# Editing a Nanobody Against a Cyclic Nucleotide-Binding Domain

The target was a cyclic nucleotide-binding domain-containing protein from Nitrospinaceae: MTGIQYMKKGQVVFREGSQSDFAFIIEDGQIEVSRKRMDGNVEVLDILGKNEIFGELGMIDGGPRSATATALENSKVTLISRDDLNTMAQKDPKAWFPIVKAMSARLRRSTKREKKMIRHGSLRRSK

The starting binder was a 113-residue nanobody: DVQLVESGGGLVQPGGSLRLSCAASESISDTDIFAWYRQGPGEQRELVAVILSLDITNYADSVKGRFTISRDNAKNMVYLLMSNLRPEDTAVYYCNRDDYGPWGQGTQVTVSS

Modelled complex:
Amino acid sequence: MTGIQYMKKGQVVFREGSQSDFAFIIEDGQIEVSRKRMDGNVEVLDILGKNEIFGELGMIDGGPRSATATALENSKVTLISRDDLNTMAQKDPKAWFPIVKAMSARLRRSTKREKKMIRHGSLRRSK
Amino acid sequence: DVQLVESGGGLVQPGGSLRLSCAASESISDTDIFAWYRQGPGEQRELVAVILSLDITNYADSVKGRFTISRDNAKNMVYLLMSNLRPEDTAVYYCNRDDYGPWGQGTQVTVSS
């Protein structure tokens, strides 16, 4: 299933722990990806813009939503189901490239975040 | 949080019709995504139908042309009209707000001669 979806500023697109049946490609607007830490505080993991994909991890691995996605402004997204993506990828394996790029970019950002947390929590050792 | 309550299931013969209802506890809007899911005996829960912004709808191939999702925002209701039912449509049907919140009890649909 695919379709254009509009989100209002402040709308929660999906919540951490929910069932993951769709991925979303941002056509316009900004989406905040966040999670609740064990101390109950909300951690912003990323802010995504045009042409970025979100909600893809649970779609790939079958797990629940790993984070909460919230529209920071009025946004327009393309919704893509797991079945539609698999069908597209069988016809053209290059359809996976945007997902691989998104995962790579997030891994890079996660690495930077881990470094920042280490410096914050350890009296800004070195550098 | 929005609570969603499914109803309207029952026993029906092949070729029959049913309309399922999903009552929301709070106001629903044109930008809410609603979906119907079903889970047959021993099966995984599967997506059946979705209604998007501007009442754009989409369906699983197995139900396309037979099922219609709709909503009435004034009544805080989402519906699934099921036509030409088949034994393989037998399942517990769930309404959900696009990966939002826990699942309800669902409503049983049984299609059997």

The site took in the target's N-terminal strand (Thr2 to Met7), loop residues including Met1, Lys8 and Gln11 to Gln19, and nearby Asp21, Phe22, Phe24 and Leu79. Numbering is sequential along each chain, rather than by an antibody scheme.

All structures and binding effects here are computational inferences, not observations. Each step edited the best design so far, called the template. The starting template could not be placed on the target with confidence.

## Step 1: I33L, Y59N, D99N

As a result of I33L, Y59N and D99N, predicted affinity decreased. The edits touched CDR1, CDR2 and CDR3, respectively. Neither variant nor template docked reliably, so no contacts could explain the drop, and the template stayed.

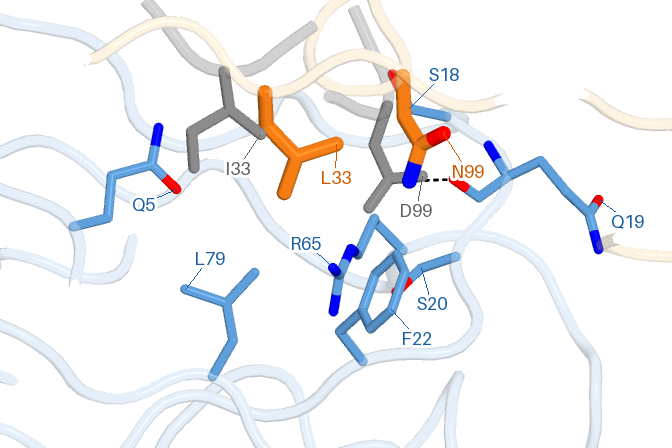
D99N and I33L near target Gln5, Ser18, Phe22 and Leu79, with old side chains gray, new ones orange and target residues blue. Each close-up shows one of several predicted models, with close polar atoms joined by dashes; only those that persist from model to model count as bonds in the text.

## Step 2: L52Y

L52Y yielded a binder predicted to grip the target less firmly than the template. It put a larger, aromatic side chain into CDR2, but the binding mode remained uncertain and offered no explanation. Leu52 stayed.

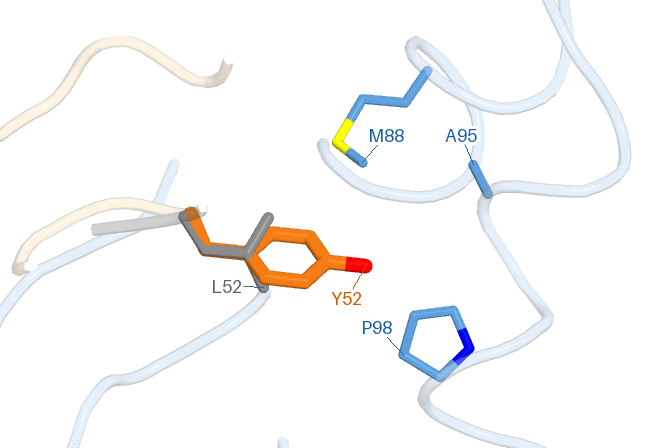
L52Y near target Met88, Ala95 and Pro98, with the old binder laid onto the new pose.

## Step 3: I56Q

With I56Q, the binder was predicted to bind far more readily. A well-defined complex appeared, in which Gln56 of CDR2 lay against target Ile4 and hydrogen-bonded to its backbone. Isoleucine's side chain cannot make that bond, so the amide plausibly helped anchor CDR2 along the target's strand. This variant became the template.

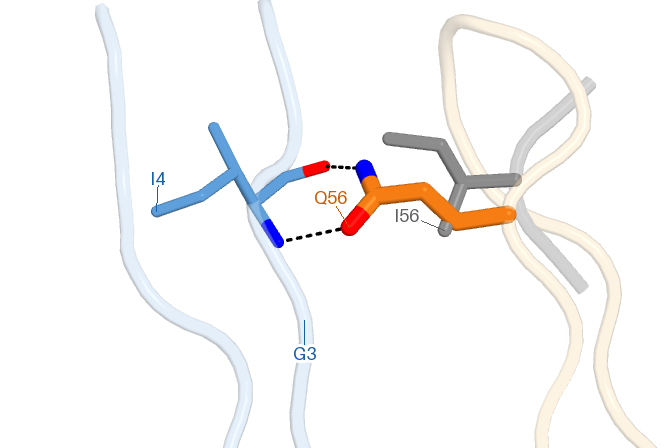
I56Q beside target Gly3 and Ile4.

## Step 4: S53R, D98S, D99T

The S53R, D98S, D99T variant lost much of its predicted affinity, along with a dependable pose. In the template, Ser53 of CDR2 nestled against target Gln5 and Tyr6, hydrogen-bonding to Gln5 and the Tyr6 backbone. In CDR3, Asp98 touched target Phe22 and formed a salt bridge with Arg65, while Asp99 paired backbone to backbone with Arg15.

Arginine may have been too large for the serine's place, though the CDR3 edits could also have contributed. None was kept.

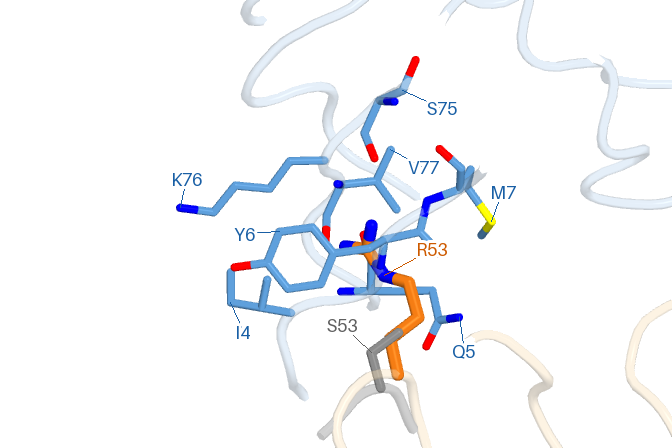
S53R near target Gln5, Tyr6 and Val77, with the variant laid onto the template's pose.

## Step 5: T31N, N58D

In the T31N, N58D variant, modelled recognition of the target was far poorer, and no clear binding mode survived. Thr31 of CDR1 had hydrogen-bonded to target Gln5 and Gln11 and rested on Lys8. Asn58 of CDR2 had touched target Met1 and bonded to the Thr2 backbone. This step alone could not tell which edit mattered, and both were dropped.

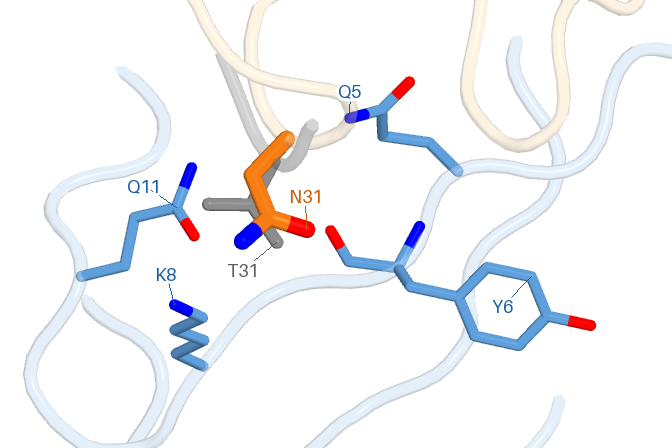
T31N among target Gln5, Tyr6, Lys8 and Gln11.

## Step 6: S53G, L54F, D99R

S53G, L54F and D99R together were predicted to strongly disfavor complex formation. The pose became unreliable. Glycine removed the hydroxyl that Ser53 offered the target's strand, phenylalanine enlarged the CDR2 side chain lying on target Tyr6, and arginine reversed a CDR3 charge near target Arg15. Their effects could not be separated, and the template stood.

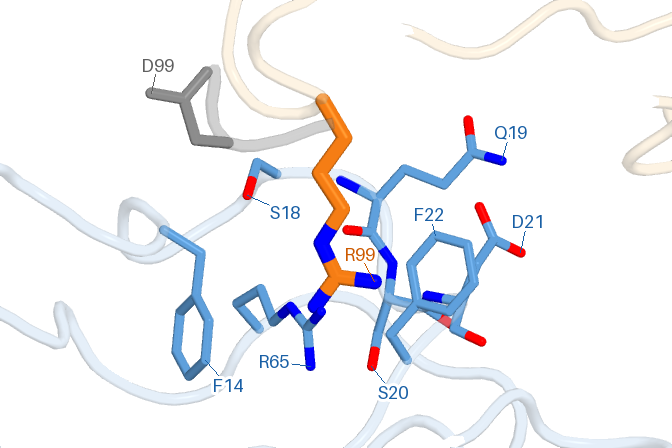
D99R near target Phe14, Asp21 and Arg65, with the variant laid onto the template's pose.

## Step 7: S53Y

As a result of S53Y alone, computed affinity fell sharply, and the binder no longer docked convincingly. Tyrosine retains a hydroxyl but holds it at the far end of a bulky ring. With the arginine and glycine variants, this suggested that position 53 needed a side chain both small and able to hydrogen-bond, tucked against target Gln5 and Tyr6. Ser53 stayed.

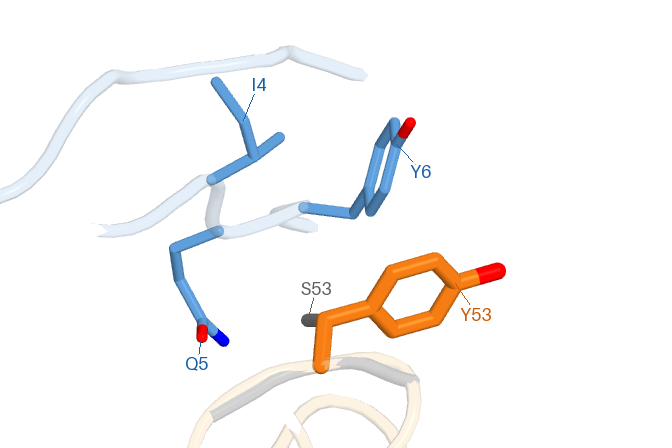
S53Y against target Ile4, Gln5 and Tyr6, with the variant laid onto the template's pose.

## Step 8: S29D, D55G, Q56S

S29D, D55G and Q56S yielded a binder expected to hold the target less firmly than the template. In CDR1, Asp29 formed a salt bridge with target Lys8 where serine had made no lasting contact, and the backbone of binder Asp30 gained a hydrogen bond to target Gln5. Position 55 stayed clear of the target either way.

Ser56, however, lost glutamine's packing and hydrogen bond at target Ile4, probably because it was too short. That loss may have outweighed the gains. The edits were discarded.

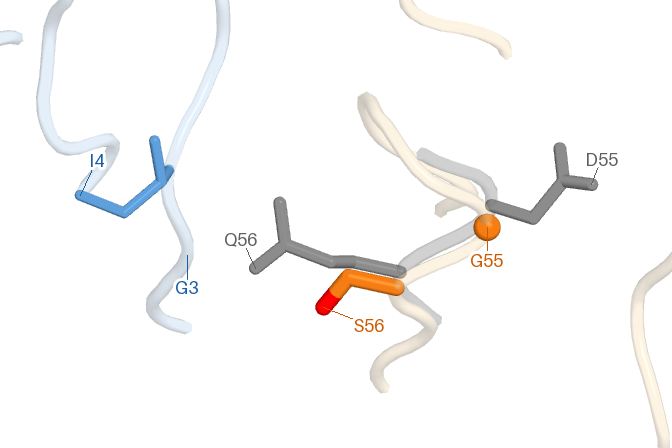
Q56S and D55G near target Gly3 and Ile4.

## Step 9: N58D

Carrying only N58D, the binder was predicted to bind far less readily and had no settled pose. Aspartate is nearly the same shape as asparagine, but it is charged and its side chain cannot donate a hydrogen bond. The amide's bond to the target Thr2 backbone was a likely casualty. This edit could by itself account for step 5, and Asn58 stayed.

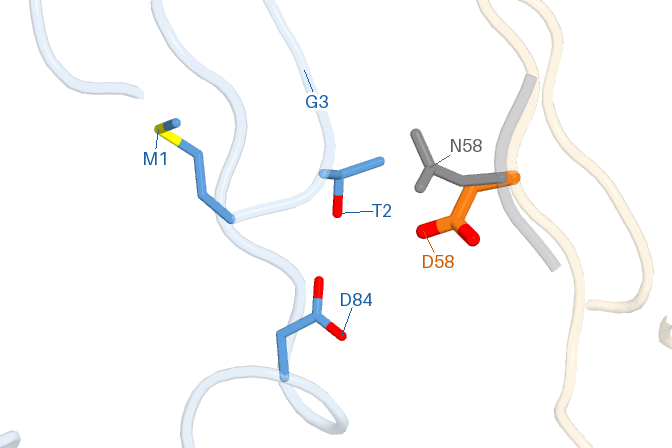
N58D near target Met1, Thr2, Gly3 and Asp84.

## Step 10: L52R, N58Y, D99T

The L52R, N58Y, D99T variant lost a great deal of predicted affinity and could not be placed reliably. Leu52 had lain on target Gly3, a close approach that may suit a long, charged arginine poorly. Tyrosine removed the Asn58 amide beside target Thr2, and threonine changed the residue paired with the target Arg15 backbone. No single cause was isolated, and the template remained.

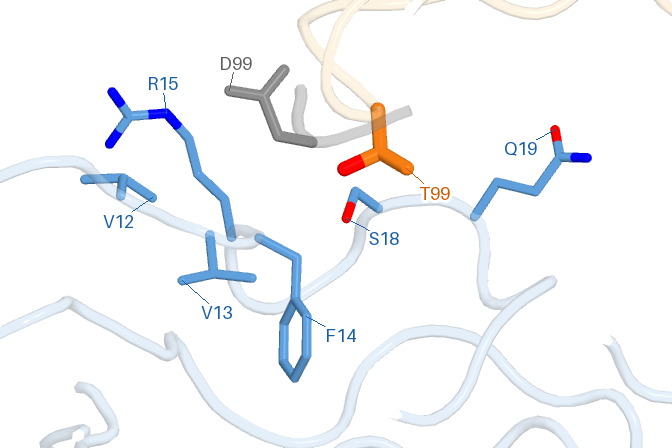
D99T near target Phe14, Arg15 and Ser18, with the variant laid onto the template's pose.

## Step 11: T31N, D98V

In the T31N, D98V variant, predicted recognition of the target was better. Asn31 kept the backbone bonds to target Gln5 and Gln11 and the contact with Lys8, while its side chain bonded to the Tyr6 backbone instead of Gln11.

Val98 still packed against target Phe22. It gave up the Arg65 salt bridge but also removed a negative charge beside target Asp21, and a hydrophobic side chain plausibly suited the neighboring ring. Elsewhere, binder Asp30 gained a hydrogen bond to target Gln5, binder Asp99 gained bonds to Ser18 and Asp21, and binder Leu54 eased away from Tyr6. Neither edit could take sole credit, and both entered the template.

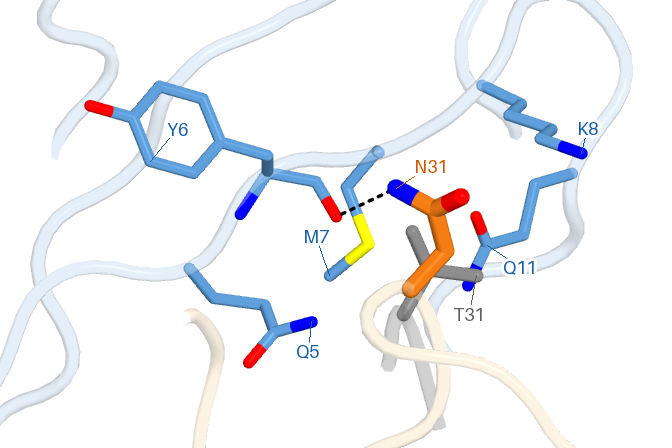
T31N beside target Gln5, Tyr6, Lys8 and Gln11.

## Step 12: S29F, D32N, Q56R

S29F, D32N and Q56R likely left complex formation about unaffected in the model. In CDR1, position 29 remained off the target and position 32 only grazed Gln5. Arg56 merely brushed target Ile4 and Tyr6, losing glutamine's hydrogen bond. Binder Asn31 switched from the target Tyr6 backbone to Gln11, and the Asp30 and Asp99 contacts with target Gln5 and Phe14 lapsed.

The contacts did not explain the even result, but the bond from position 56 was apparently dispensable in this setting. The template was unchanged.

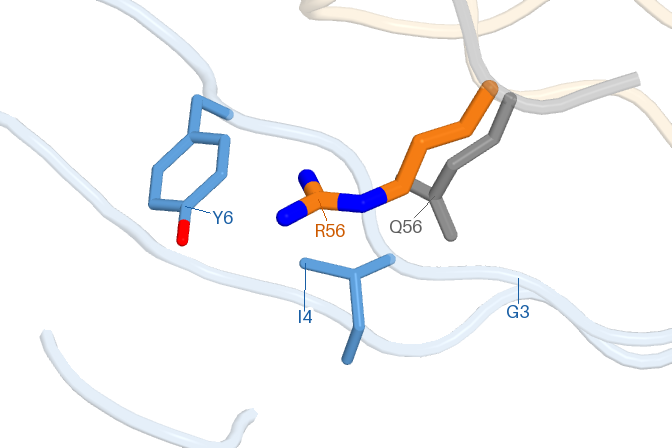
Q56R near target Gly3, Ile4 and Tyr6.

## Step 13: L54G, Y100R

With L54G and Y100R, predicted affinity roughly held. Leu54 had only skimmed target Tyr6, so glycine had little to lose. In CDR3, Tyr100 had packed on target Val12 and Arg15 and hydrogen-bonded to Arg15. Arg100 kept only the Arg15 packing and brought like charges together.

Binder Asp99 also lost its hydrogen bond to target Asp21 and its salt bridge with Arg65, but escaped the charge repulsion from Asp21. These changes may have offset one another. Neither edit was kept.

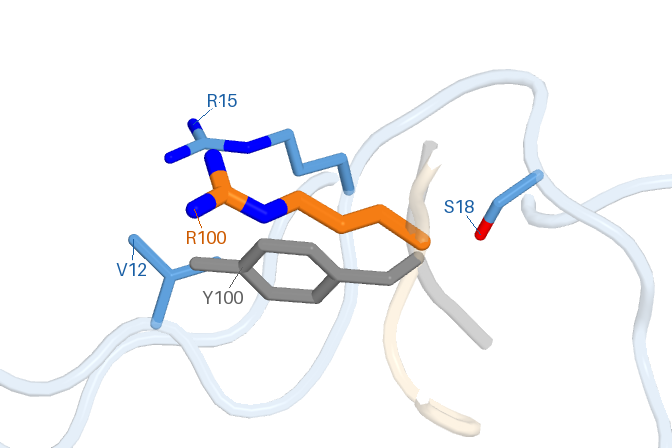
Y100R near target Val12, Arg15 and Ser18.

## Step 14: I33E

I33E yielded a binder with a far weaker predicted grip than the template and no trustworthy pose. Ile33 of CDR1 had packed against target Gln5 and Leu79. Glutamate probably forced a charge into a sheltered, partly hydrophobic spot, where shedding its water would be costly. Ile33 stayed.

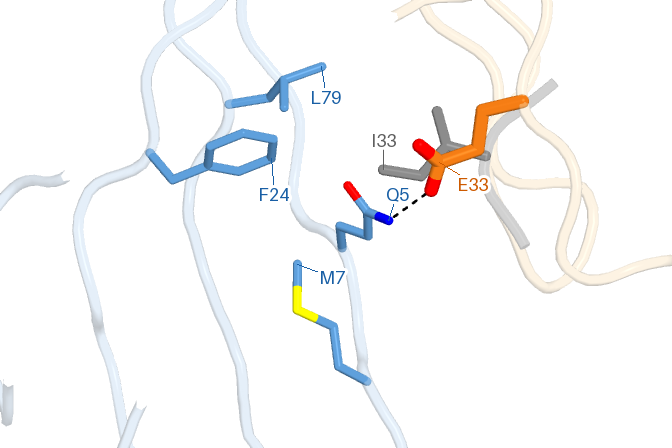
I33E among target Gln5, Met7, Phe24 and Leu79.

## Step 15: L54F, D99G, G101T

Given L54F, D99G and G101T, the binder was predicted to bind more readily. Phe54 packed against target Tyr6, which leucine had scarcely reached. Gly99 preserved the backbone hydrogen bonds to target Arg15 and Ser18. It shed aspartate's contacts with Phe14, Asp21 and Arg65, including the repulsion from Asp21. Thr101 added packing on target Ser18 where glycine had made no steady contact.

Binder Asp1 also gained a salt bridge with target Arg15, and binder Tyr100 moved its hydrogen bond from Arg15 to the Val12 backbone. Fuller packing and less charge conflict may both have helped. All three edits joined the template.

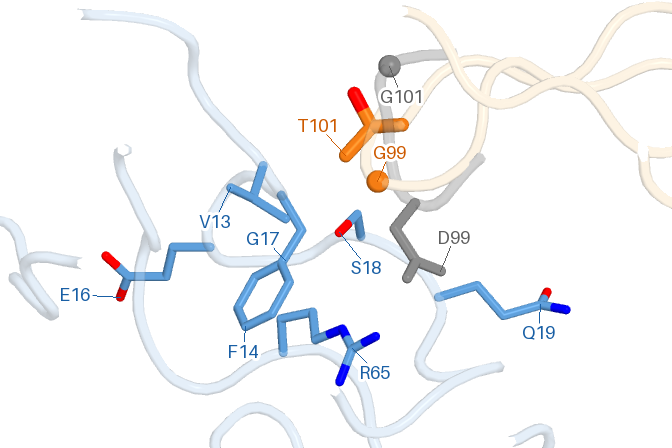
D99G and G101T near target Phe14, Ser18, Gln19 and Arg65.

## Step 16: V50R, S53Y, N58F

The V50R, S53Y, N58F variant lost much of its computed affinity, and its pose became uncertain. Arginine put a charge where Val50 of CDR2 had packed on target Met1 and Phe22, and phenylalanine removed the Asn58 hydrogen bond to target Thr2. S53Y had already been enough to upset an earlier template, so the cost of the other edits was unknown. None was kept.

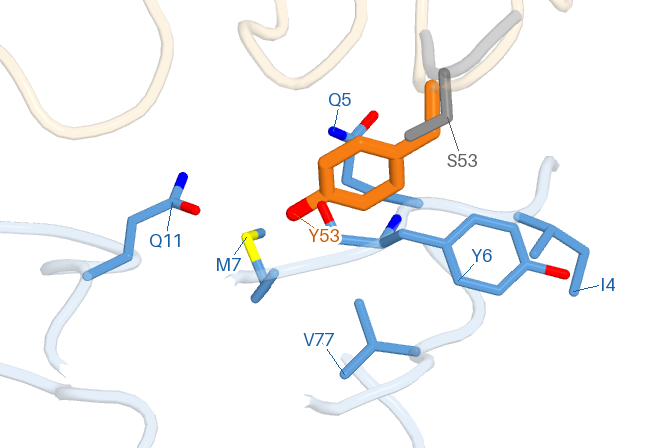
S53Y near target Gln5, Tyr6 and Met7, with the variant laid onto the template's pose.

## The final design

The best design came from step 15 and carried T31N, L54F, I56Q, D98V, D99G and G101T. It had a confidently modelled interface and was predicted to bind far better than the start.

Its sequence was: DVQLVESGGGLVQPGGSLRLSCAASESISDNDIFAWYRQGPGEQRELVAVILSFDQTNYADSVKGRFTISRDNAKNMVYLLMSNLRPEDTAVYYCNRVGYTPWGQGTQVTVSS

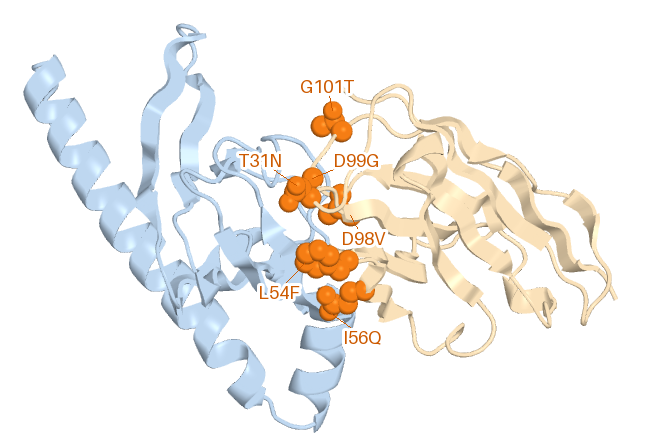
The final complex, with the target pale blue, the binder pale orange and side chains that differ from the start as orange spheres.

## What this target wants

The predictions favored a CDR2 that hydrogen-bonded along the target's N-terminal strand: small, polar Ser53 at Gln5 and Tyr6, and neutral amides at binder positions 56 and 58 reaching the Ile4 and Thr2 backbone. Single edits supported each of these, although Arg56 was tolerated in one combination.

Around these bonds, they favored hydrophobic packing: binder Ile33 on target Leu79, Leu47 and Val50 on Met1 and Phe22, Leu52 on Gly3, and Val98 on Phe22. Binder framework residues Tyr37 and Trp103 also met target Asp21 and Gln19. Asn31, Phe54, Val98, Gly99 and Thr101 were supported only in groups, with the last three leaving CDR3 free of acidic side chains near target Asp21.

The clearest things to avoid, by these predictions, were bulk at binder position 53 and negative charge at 33 or 58.